The target, a DUF2513 domain-containing protein from an unclassified Pseudovibrio, posed the problem of gripping a largely polar surface. Its site consisted mostly of strands and loops, where serines, asparagines and charged residues lay among a few hydrophobic side chains. Covering such a surface displaces water from its polar groups, so a binder has to offer them new partners while still fitting closely.

Target sequence: MSTLRVHQQLIGKILHFLYERGLSKTDISSRMAQEFYEGTTLEGEKGFATFSDVIDWMEQEGIISIVNNSKALSGSFNHYGVQLTSYGISLIQNQKFEELDKNTIEEVIESSNGEISSEKYGKIGSLIGGIIGGVAQSVG

Starting binder sequence: SGKKEQLKIELATLAKLTNDRLKEDKKVKGNLKKIEEIVKEFQDNKLTMEEVKEKLKKQLEEIKKKVEDEDDKNMVENQLEFLKDAVNYALQ

Modelled complex:
Amino acid sequence: MSTLRVHQQLIGKILHFLYERGLSKTDISSRMAQEFYEGTTLEGEKGFATFSDVIDWMEQEGIISIVNNSKALSGSFNHYGVQLTSYGISLIQNQKFEELDKNTIEEVIESSNGEISSEKYGKIGSLIGGIIGGVAQSVG
Amino acid sequence: SGKKEQLKIELATLAKLTNDRLKEDKKVKGNLKKIEEIVKEFQDNKLTMEEVKEKLKKQLEEIKKKVEDEDDKNMVENQLEFLKDAVNYALQ
Repeated sequence: MSTLRVHQQLIGKILHFLYERGLSKTDISSRMAQEFYEGTTLEGEKGFATFSDVIDWMEQEGIISIVNNSKALSGSFNHYGVQLTSYGISLIQNQKFEELDKNTIEEVIESSNGEISSEKYGKIGSLIGGIIGGVAQSVG
Repeated sequence: SGKKEQLKIELATLAKLTNDRLKEDKKVKGNLKKIEEIVKEFQDNKLTMEEVKEKLKKQLEEIKKKVEDEDDKNMVENQLEFLKDAVNYALQ
């Protein structure tokens, strides 16, 4: 499952991780991969290309910013100073989704008390992808 | 050969990012200077890949013991893992 579904699960997990850090910059590295893979089919795998593709996509789409990065031929990477952008924060706080029972992503995170399933993370990632693709789901 | 030249680039980046992060920490100023010197020696072909690995590892481990901020410690751990993987790949 190094497919769009796994990408969507990782998007949701990365958003949650960064949300907990607010506006603070933090580092994301290949050393942390297993923390993000928990409950996915990447659990126990390296999967660095998949993880890196998701980070790069989120930066390309303007959801996150990265101060510096390094990537080695080994597949190892470090992304330094990762932070949600204003747009990324808006996606988490201001968009309500029918698929989340008319809640925002922030409301789902806050109500979960830290226990969000990989399936729910995948739904969050899918909804972000829908907004980026021009299919916005807003209930006001 | 191609791997060694790429490794020179990767280790120069490691040194730059480590310095950019920690340059205001007076406790590690000497270690940062030594890291720059080690990378230059490697770029000048004065060190083998194993020698540069061990010399950089030593400096990064010393930095890890000196830094107090947990985020900075985690950054140094990231640099240590990156160093290990980059050199081990090039030695294959």

The binder, a 92-residue minibinder, met the site with helices 1 and 4. All structures and binding outcomes here came from computation, and none was measured. Each round made substitutions in the template, meaning the best design so far, and was compared with it.

## Round 1: position 86

Changing alanine 86 to leucine in helix 4 was predicted to make the design bind worse. The alanine had only grazed target Ala72 and Ser74. Leucine rested against Ala72, and binder Phe82 reached target Phe77, but the added contact brought no benefit, perhaps because the space suited a small side chain.

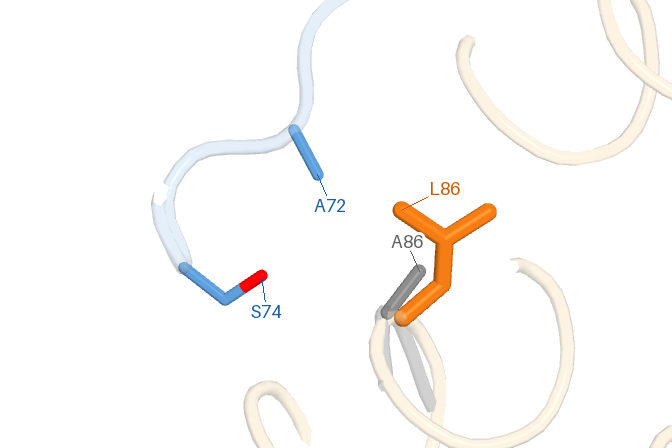
Alanine 86 to leucine near target Ala72 and Ser74, with the old side chain gray, the new one orange and target residues blue. The close-ups each come from a single predicted structure, whose polar contacts are dashed; a bond that most other predictions lack is treated as absent in the text.

## Round 2: positions 17 and 86

Leucine 17 to alanine in helix 1, with alanine 86 to leucine again, was expected to hurt. Leu17 had touched target Asn68 and Tyr80, whereas alanine reached only Tyr80. Binder Phe82 gained target Phe77 but lost Lys71. Since Leu86 had already been unfavorable alone, the effect of shortening residue 17 remained unclear.

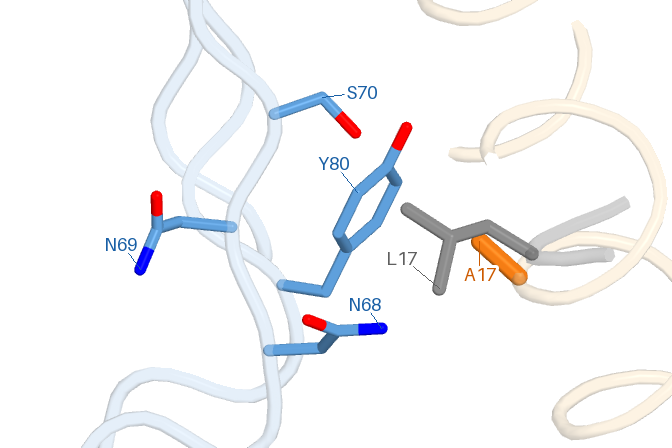
Leucine 17 to alanine beside target Asn68 and Tyr80.

## Round 3: positions 85 and 86

Aspartate 85 to glutamate and alanine 86 to serine left predicted binding about the same. The longer acid exchanged a hydrogen bond to target Ser76 for simple contact, while serine brushed target Ala72 and Ser74 as alanine had. That hydrogen bond therefore seemed dispensable.

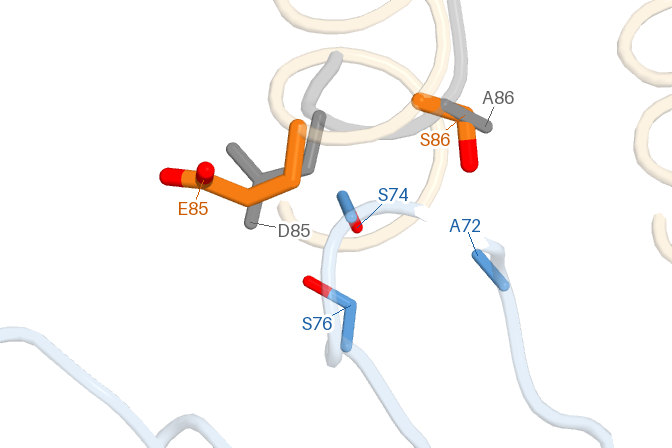
Aspartate 85 to glutamate and alanine 86 to serine, with target Ala72, Ser74 and Ser76.

## Round 4: positions 10 and 82

With glutamate 10 to tyrosine and phenylalanine 82 to glutamine, the design was predicted to bind far worse. In helix 1, Glu10 had touched target Ala72 and hydrogen-bonded to the Leu73 backbone. The Phe82 ring had covered target Ser70, Lys71, Ala72 and Ser76. The variant could not be placed reliably, and either substitution might have been responsible.

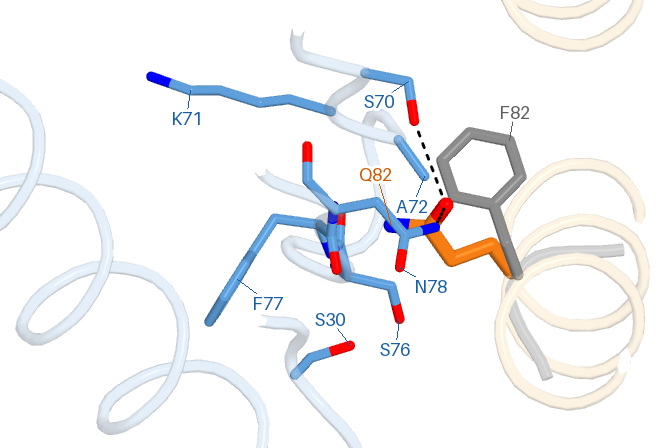
Phenylalanine 82 to glutamine among target Ser70, Lys71, Ala72 and Ser76.

## Round 5: position 78

Asparagine 78 to aspartate in helix 4 was expected to make little difference. The asparagine had hydrogen-bonded to target Ser29 and Arg31. Aspartate, nearly identical in shape, kept the Ser29 bond and formed a salt bridge with Arg31. The cost of stripping water from a charge may have offset that attraction.

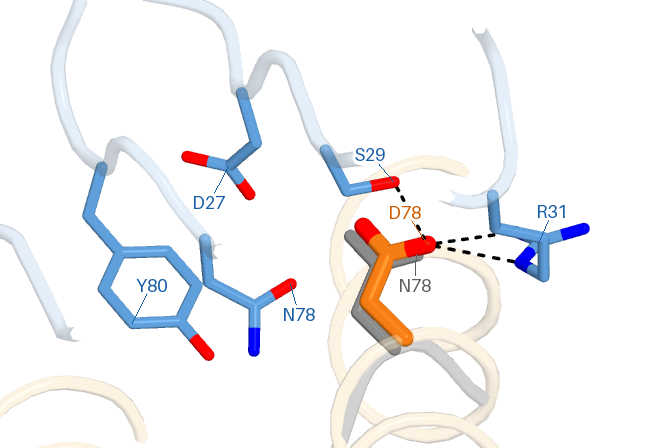
Asparagine 78 to aspartate near target Asp27, Ser29 and Arg31.

## Round 6: positions 6 and 85

Predicted binding hardly moved with glutamine 6 to phenylalanine and aspartate 85 to histidine. In helix 1, phenylalanine leaned on target Leu73 just as glutamine had. His85 gave up target Ser76 and hydrogen-bonded to target Glu45, while binder Glu77 settled against target Arg31. Both substituted positions appeared tolerant.

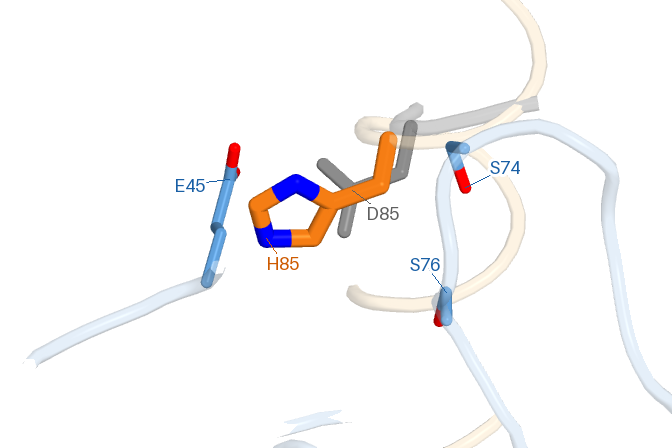
Aspartate 85 to histidine, with target Glu45, Ser74 and Ser76.

## Round 7: positions 10 and 77

Glutamate 10 to tyrosine, now with glutamate 77 to phenylalanine, was expected to hurt badly. No dependable pose emerged. Glu77, in helix 4, had only skimmed target Arg31, so suspicion fell on Tyr10, shared with round 4. A bulky ring might not reproduce glutamate's bond to the target backbone, though it was never tested alone.

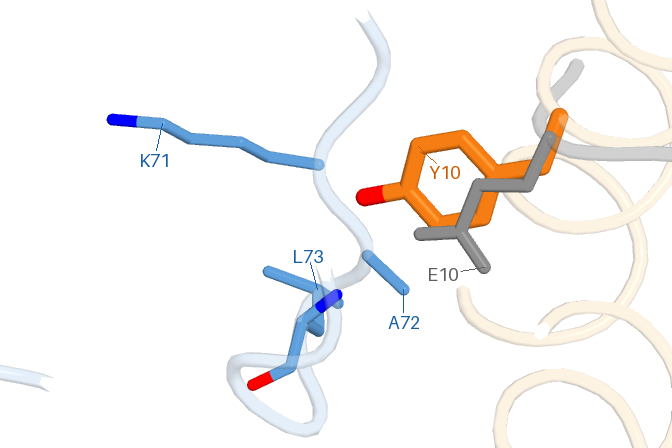
Glutamate 10 to tyrosine beside target Lys71, Ala72 and Leu73.

## Round 8: positions 79 and 81

A design carrying glutamine 79 to leucine and glutamate 81 to glutamine, both in helix 4, was predicted to bind worse. Its placement was uncertain. Leucine could not replace the hydrogen bond from Gln79 to target Tyr80, and glutamine removed a negative charge beside target Arg31. Either loss could have mattered.

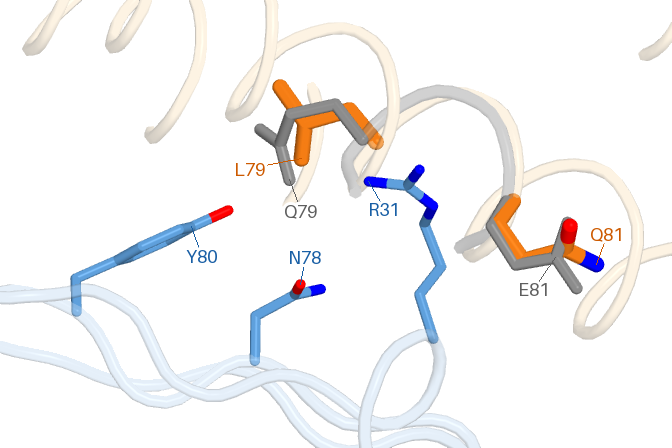
Glutamine 79 to leucine and glutamate 81 to glutamine, with target Arg31, Asn78 and Tyr80.

## Round 9: position 78

Asparagine 78 to glutamate was expected to hurt. The model gave no trustworthy arrangement in which to check the bonds to target Ser29 and Arg31. Because aspartate had been tolerated with the same charge, glutamate's extra length was the likelier problem.

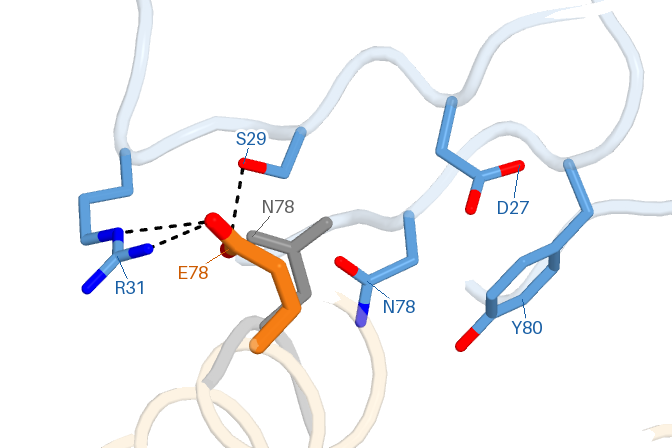
Asparagine 78 to glutamate near target Asp27, Ser29 and Arg31.

## Round 10: positions 79 and 89

Glutamine 79 to tyrosine together with tyrosine 89 to arginine gave a design predicted to bind far worse. Its position on the target was unresolved. The pair put a ring where Gln79 had bonded to target Tyr80, and removed the ring that had lain against target Leu73 and Ser74 near the end of helix 4. Their effects could not be separated.

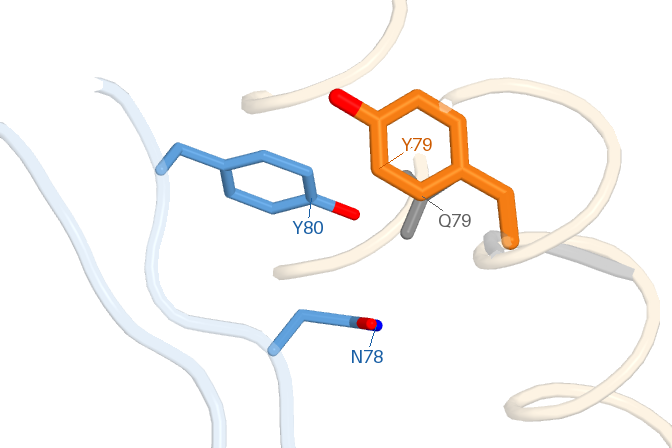
Glutamine 79 to tyrosine near target Asn78 and Tyr80, with the variant laid onto the template's pose.

## Round 11: positions 17 and 75

Leucine 17 to asparagine and methionine 75 to phenylalanine were together expected to help. Asparagine kept leucine's contact with target Tyr80 and added a hydrogen bond to target Asn68, giving that amide a polar partner. In helix 4, Phe75 met Tyr80 as methionine had, perhaps more snugly as ring against ring. Both substitutions entered the template.

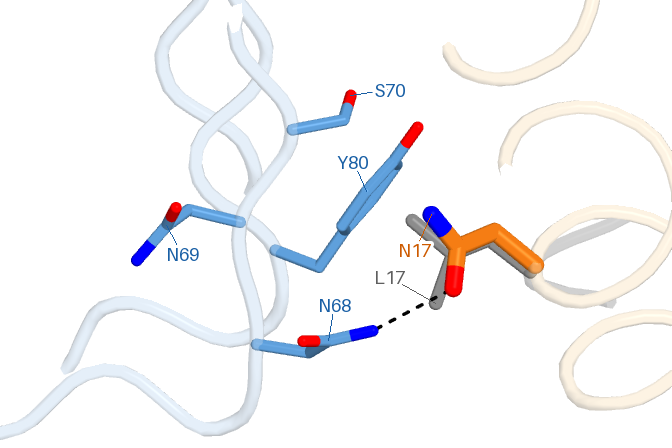
Leucine 17 to asparagine beside target Asn68 and Tyr80.

## Round 12: positions 13 and 78

With threonine 13 to glutamine and asparagine 78 to phenylalanine, the design was predicted to bind worse. Gln13, in helix 1, made fuller contact with target Ser70. Phe78 spread across target Asp27, Ser29, Arg31 and Met32, and bonded through its backbone to target Asn78. Binder Glu81 gained a salt bridge to Arg31, but the hydrogen bonds to Ser29 and Arg31 from position 78 vanished, as did binder Asn74's bond to Arg31. Covering polar groups without satisfying them may have been costly.

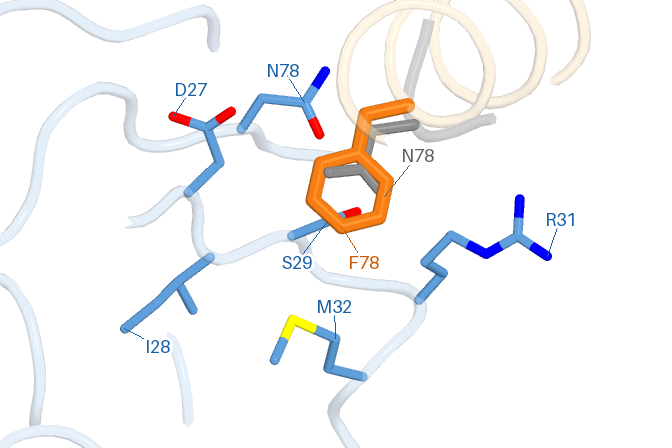
Asparagine 78 to phenylalanine among target Asp27, Ser29, Arg31 and Met32.

## Round 13: position 17

Returning asparagine 17 to leucine was expected to hurt. Leucine still touched target Asn68 and Tyr80 but could not hydrogen-bond, and binder Gln79 also lost its bond to target Asn78. With Phe75 unchanged, this reversal isolated a predicted benefit of Asn17, plausibly from pairing amide with amide.

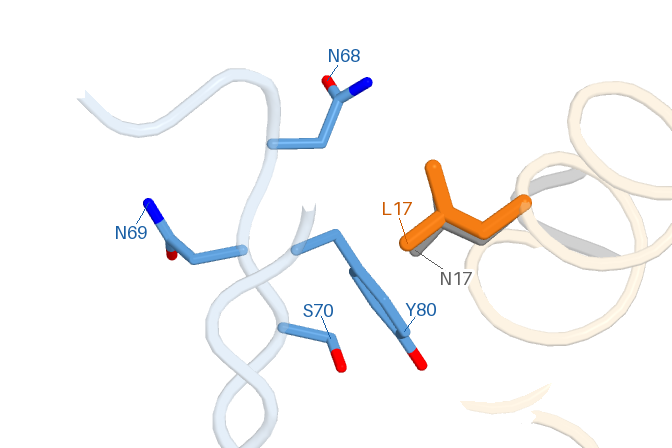
Asparagine 17 to leucine beside target Asn68 and Tyr80.

## Round 14: positions 75 and 77

Phenylalanine 75 to methionine, plus glutamate 77 to glutamine, was predicted to make the design bind worse. Methionine still met target Tyr80, and Gln77 made fuller contact with target Arg31, so the contacts offered no clear explanation. Losing either the ring or the charge might have counted.

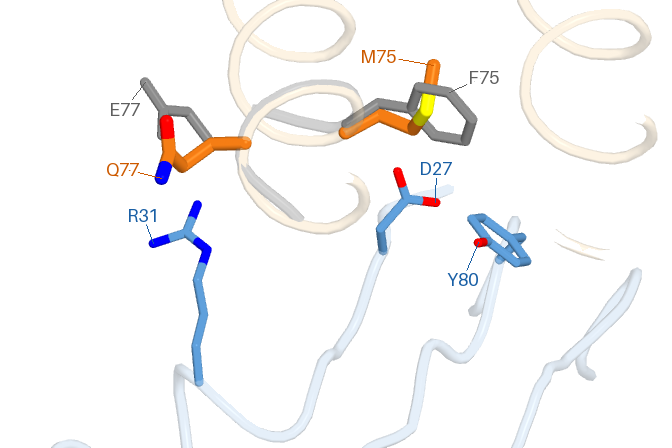
Phenylalanine 75 to methionine and glutamate 77 to glutamine, with target Asp27, Arg31 and Tyr80.

## Round 15: position 13

After threonine 13 to serine, the design was predicted to bind better. Threonine had scarcely reached target Ser70, whereas serine hydrogen-bonded to it, and binder Asn17 did so too. Removing the methyl group probably freed the hydroxyl to turn toward its partner. Ser13 was carried into the template.

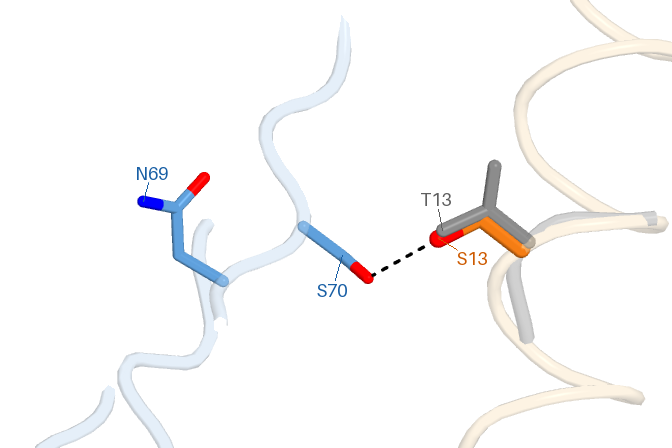
Threonine 13 to serine beside target Asn69 and Ser70.

## Round 16: positions 78 and 89

Asparagine 78 to aspartate, combined with tyrosine 89 to glutamate, was expected to hurt severely. Asp78 again bonded to target Ser29 and Arg31, but now sat close to the like-charged target Asp27. Glu89 still touched target Leu73 and Ser74, though an acid is a poor companion for leucine. Binder Gln79 lost target Asn78, Phe82 lost target Lys71, and Asn74's bond to Arg31 became a backbone one. Aspartate's earlier tolerance pointed toward Glu89, but the template had since changed.

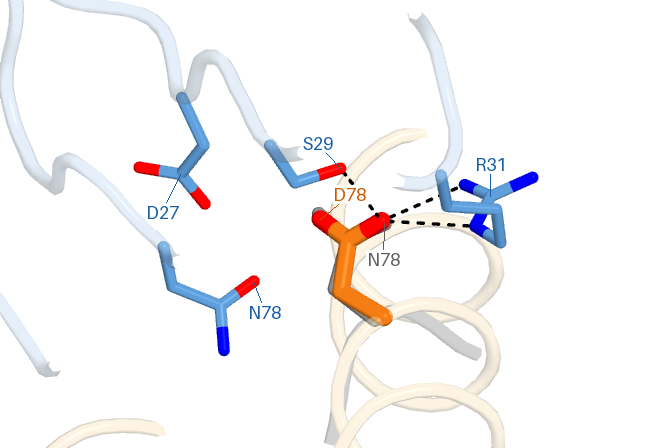
Asparagine 78 to aspartate near target Asp27, Ser29 and Arg31.

## Round 17: positions 10 and 85

Glutamate 10 to lysine and aspartate 85 to leucine yielded a design predicted to bind far worse. It had no credible placement. Lysine reversed the charge at position 10 and could not accept a hydrogen bond from the target Leu73 backbone. Position 85 had tolerated losing its bond to target Ser76, making Lys10 the stronger suspect, although leucine there was otherwise untested.

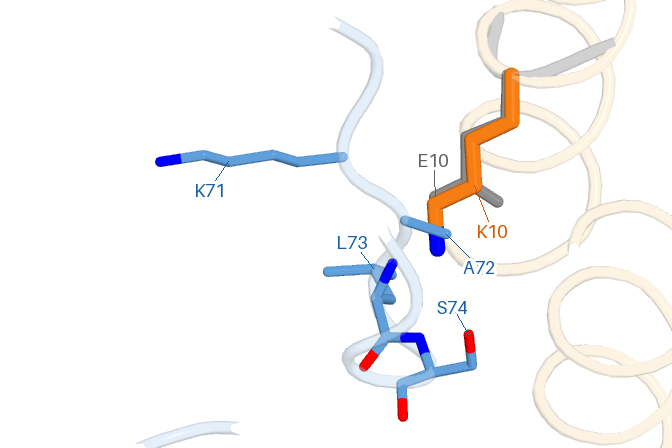
Glutamate 10 to lysine near target Ala72 and Leu73, with the variant laid onto the template's pose.

## Round 18: positions 75 and 79

Phenylalanine 75 to tyrosine with glutamine 79 to asparagine was expected to hurt greatly. Tyr75 left target Tyr80 for target Asp27 and Asn78. The shorter Asn79 kept its bond to target Asn78 but lost Tyr80, as did binder Asn17. New contacts from binder Asn17, Asp20 and Arg21, to the target's Asn69 backbone, Asn68 and Tyr80 respectively, did not compensate. Dismantling the cluster around Tyr80 seemed the likely cause.

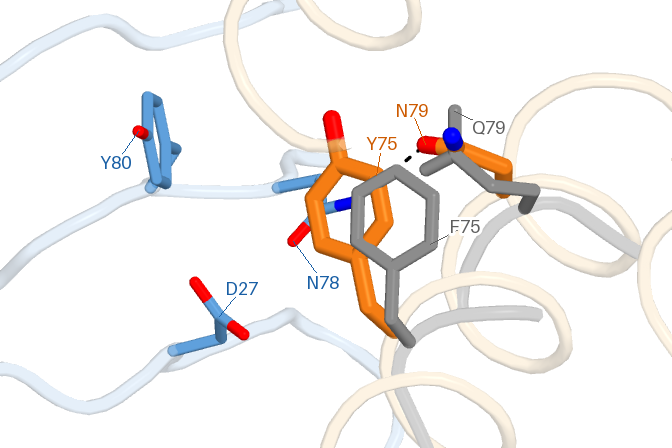
Phenylalanine 75 to tyrosine and glutamine 79 to asparagine, with target Asp27, Asn78 and Tyr80.

## Round 19: positions 45 and 72

With asparagine 45 to aspartate in a loop and aspartate 72 to tyrosine in helix 4, the design was predicted to bind better. Neither position touched the target steadily before or after, and binder Asn17 lost its bond to target Ser70, so the contacts did not explain the gain. Both substitutions were kept.

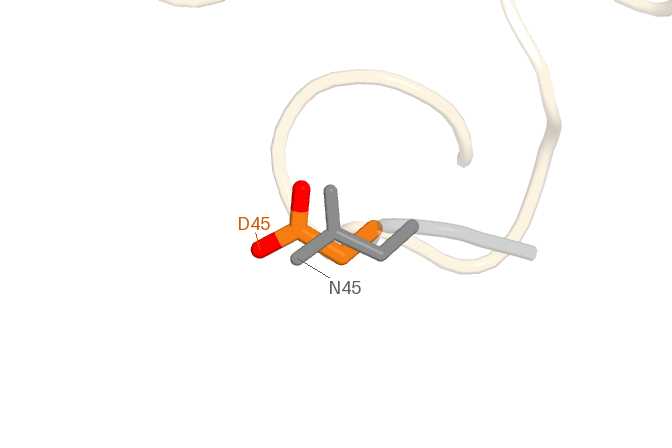
Asparagine 45 to aspartate, with no target residue close enough to be drawn.

## What the predictions favored

The round 19 design was the best overall, carrying Ser13, Asn17, Asp45, Tyr72 and Phe75. It was predicted to bind far better than the starting design, with a confidently modelled interface.

Final binder sequence: SGKKEQLKIELASLAKNTNDRLKEDKKVKGNLKKIEEIVKEFQDDKLTMEEVKEKLKKQLEEIKKKVEDEDYKNFVENQLEFLKDAVNYALQ

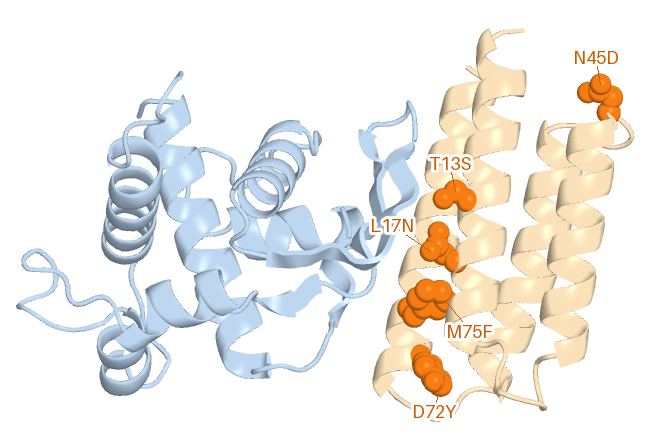
The whole final complex, target pale blue and binder pale orange, with side chains that differ from the start as orange spheres.

The predictions favored compact polar side chains facing the target's strands: serine at binder position 13 for target Ser70, asparagine at 17 for target Asn68, and asparagine at 78 for target Ser29 and Arg31. Each had support from a single substitution, although aspartate at 78 was also tolerated in the starting design.

Evidence from paired substitutions favored keeping binder Phe75 and Gln79 around target Tyr80, Glu10 at the target Leu73 backbone, Phe82 over target Ser70 to Ala72, and Tyr89 against target Leu73. Binder Arg21's salt bridge to target Asp27 was present in both the starting and final designs but went untested, while positions 6 and 85 allowed some variety.

The predictions argued against leucine at 17 or 86 and glutamate at 78 and, less conclusively, against a ring at 78, a ring or positive charge at 10, and charge at 89. They tended to reward a well-placed hydrogen-bonding group over extra bulk.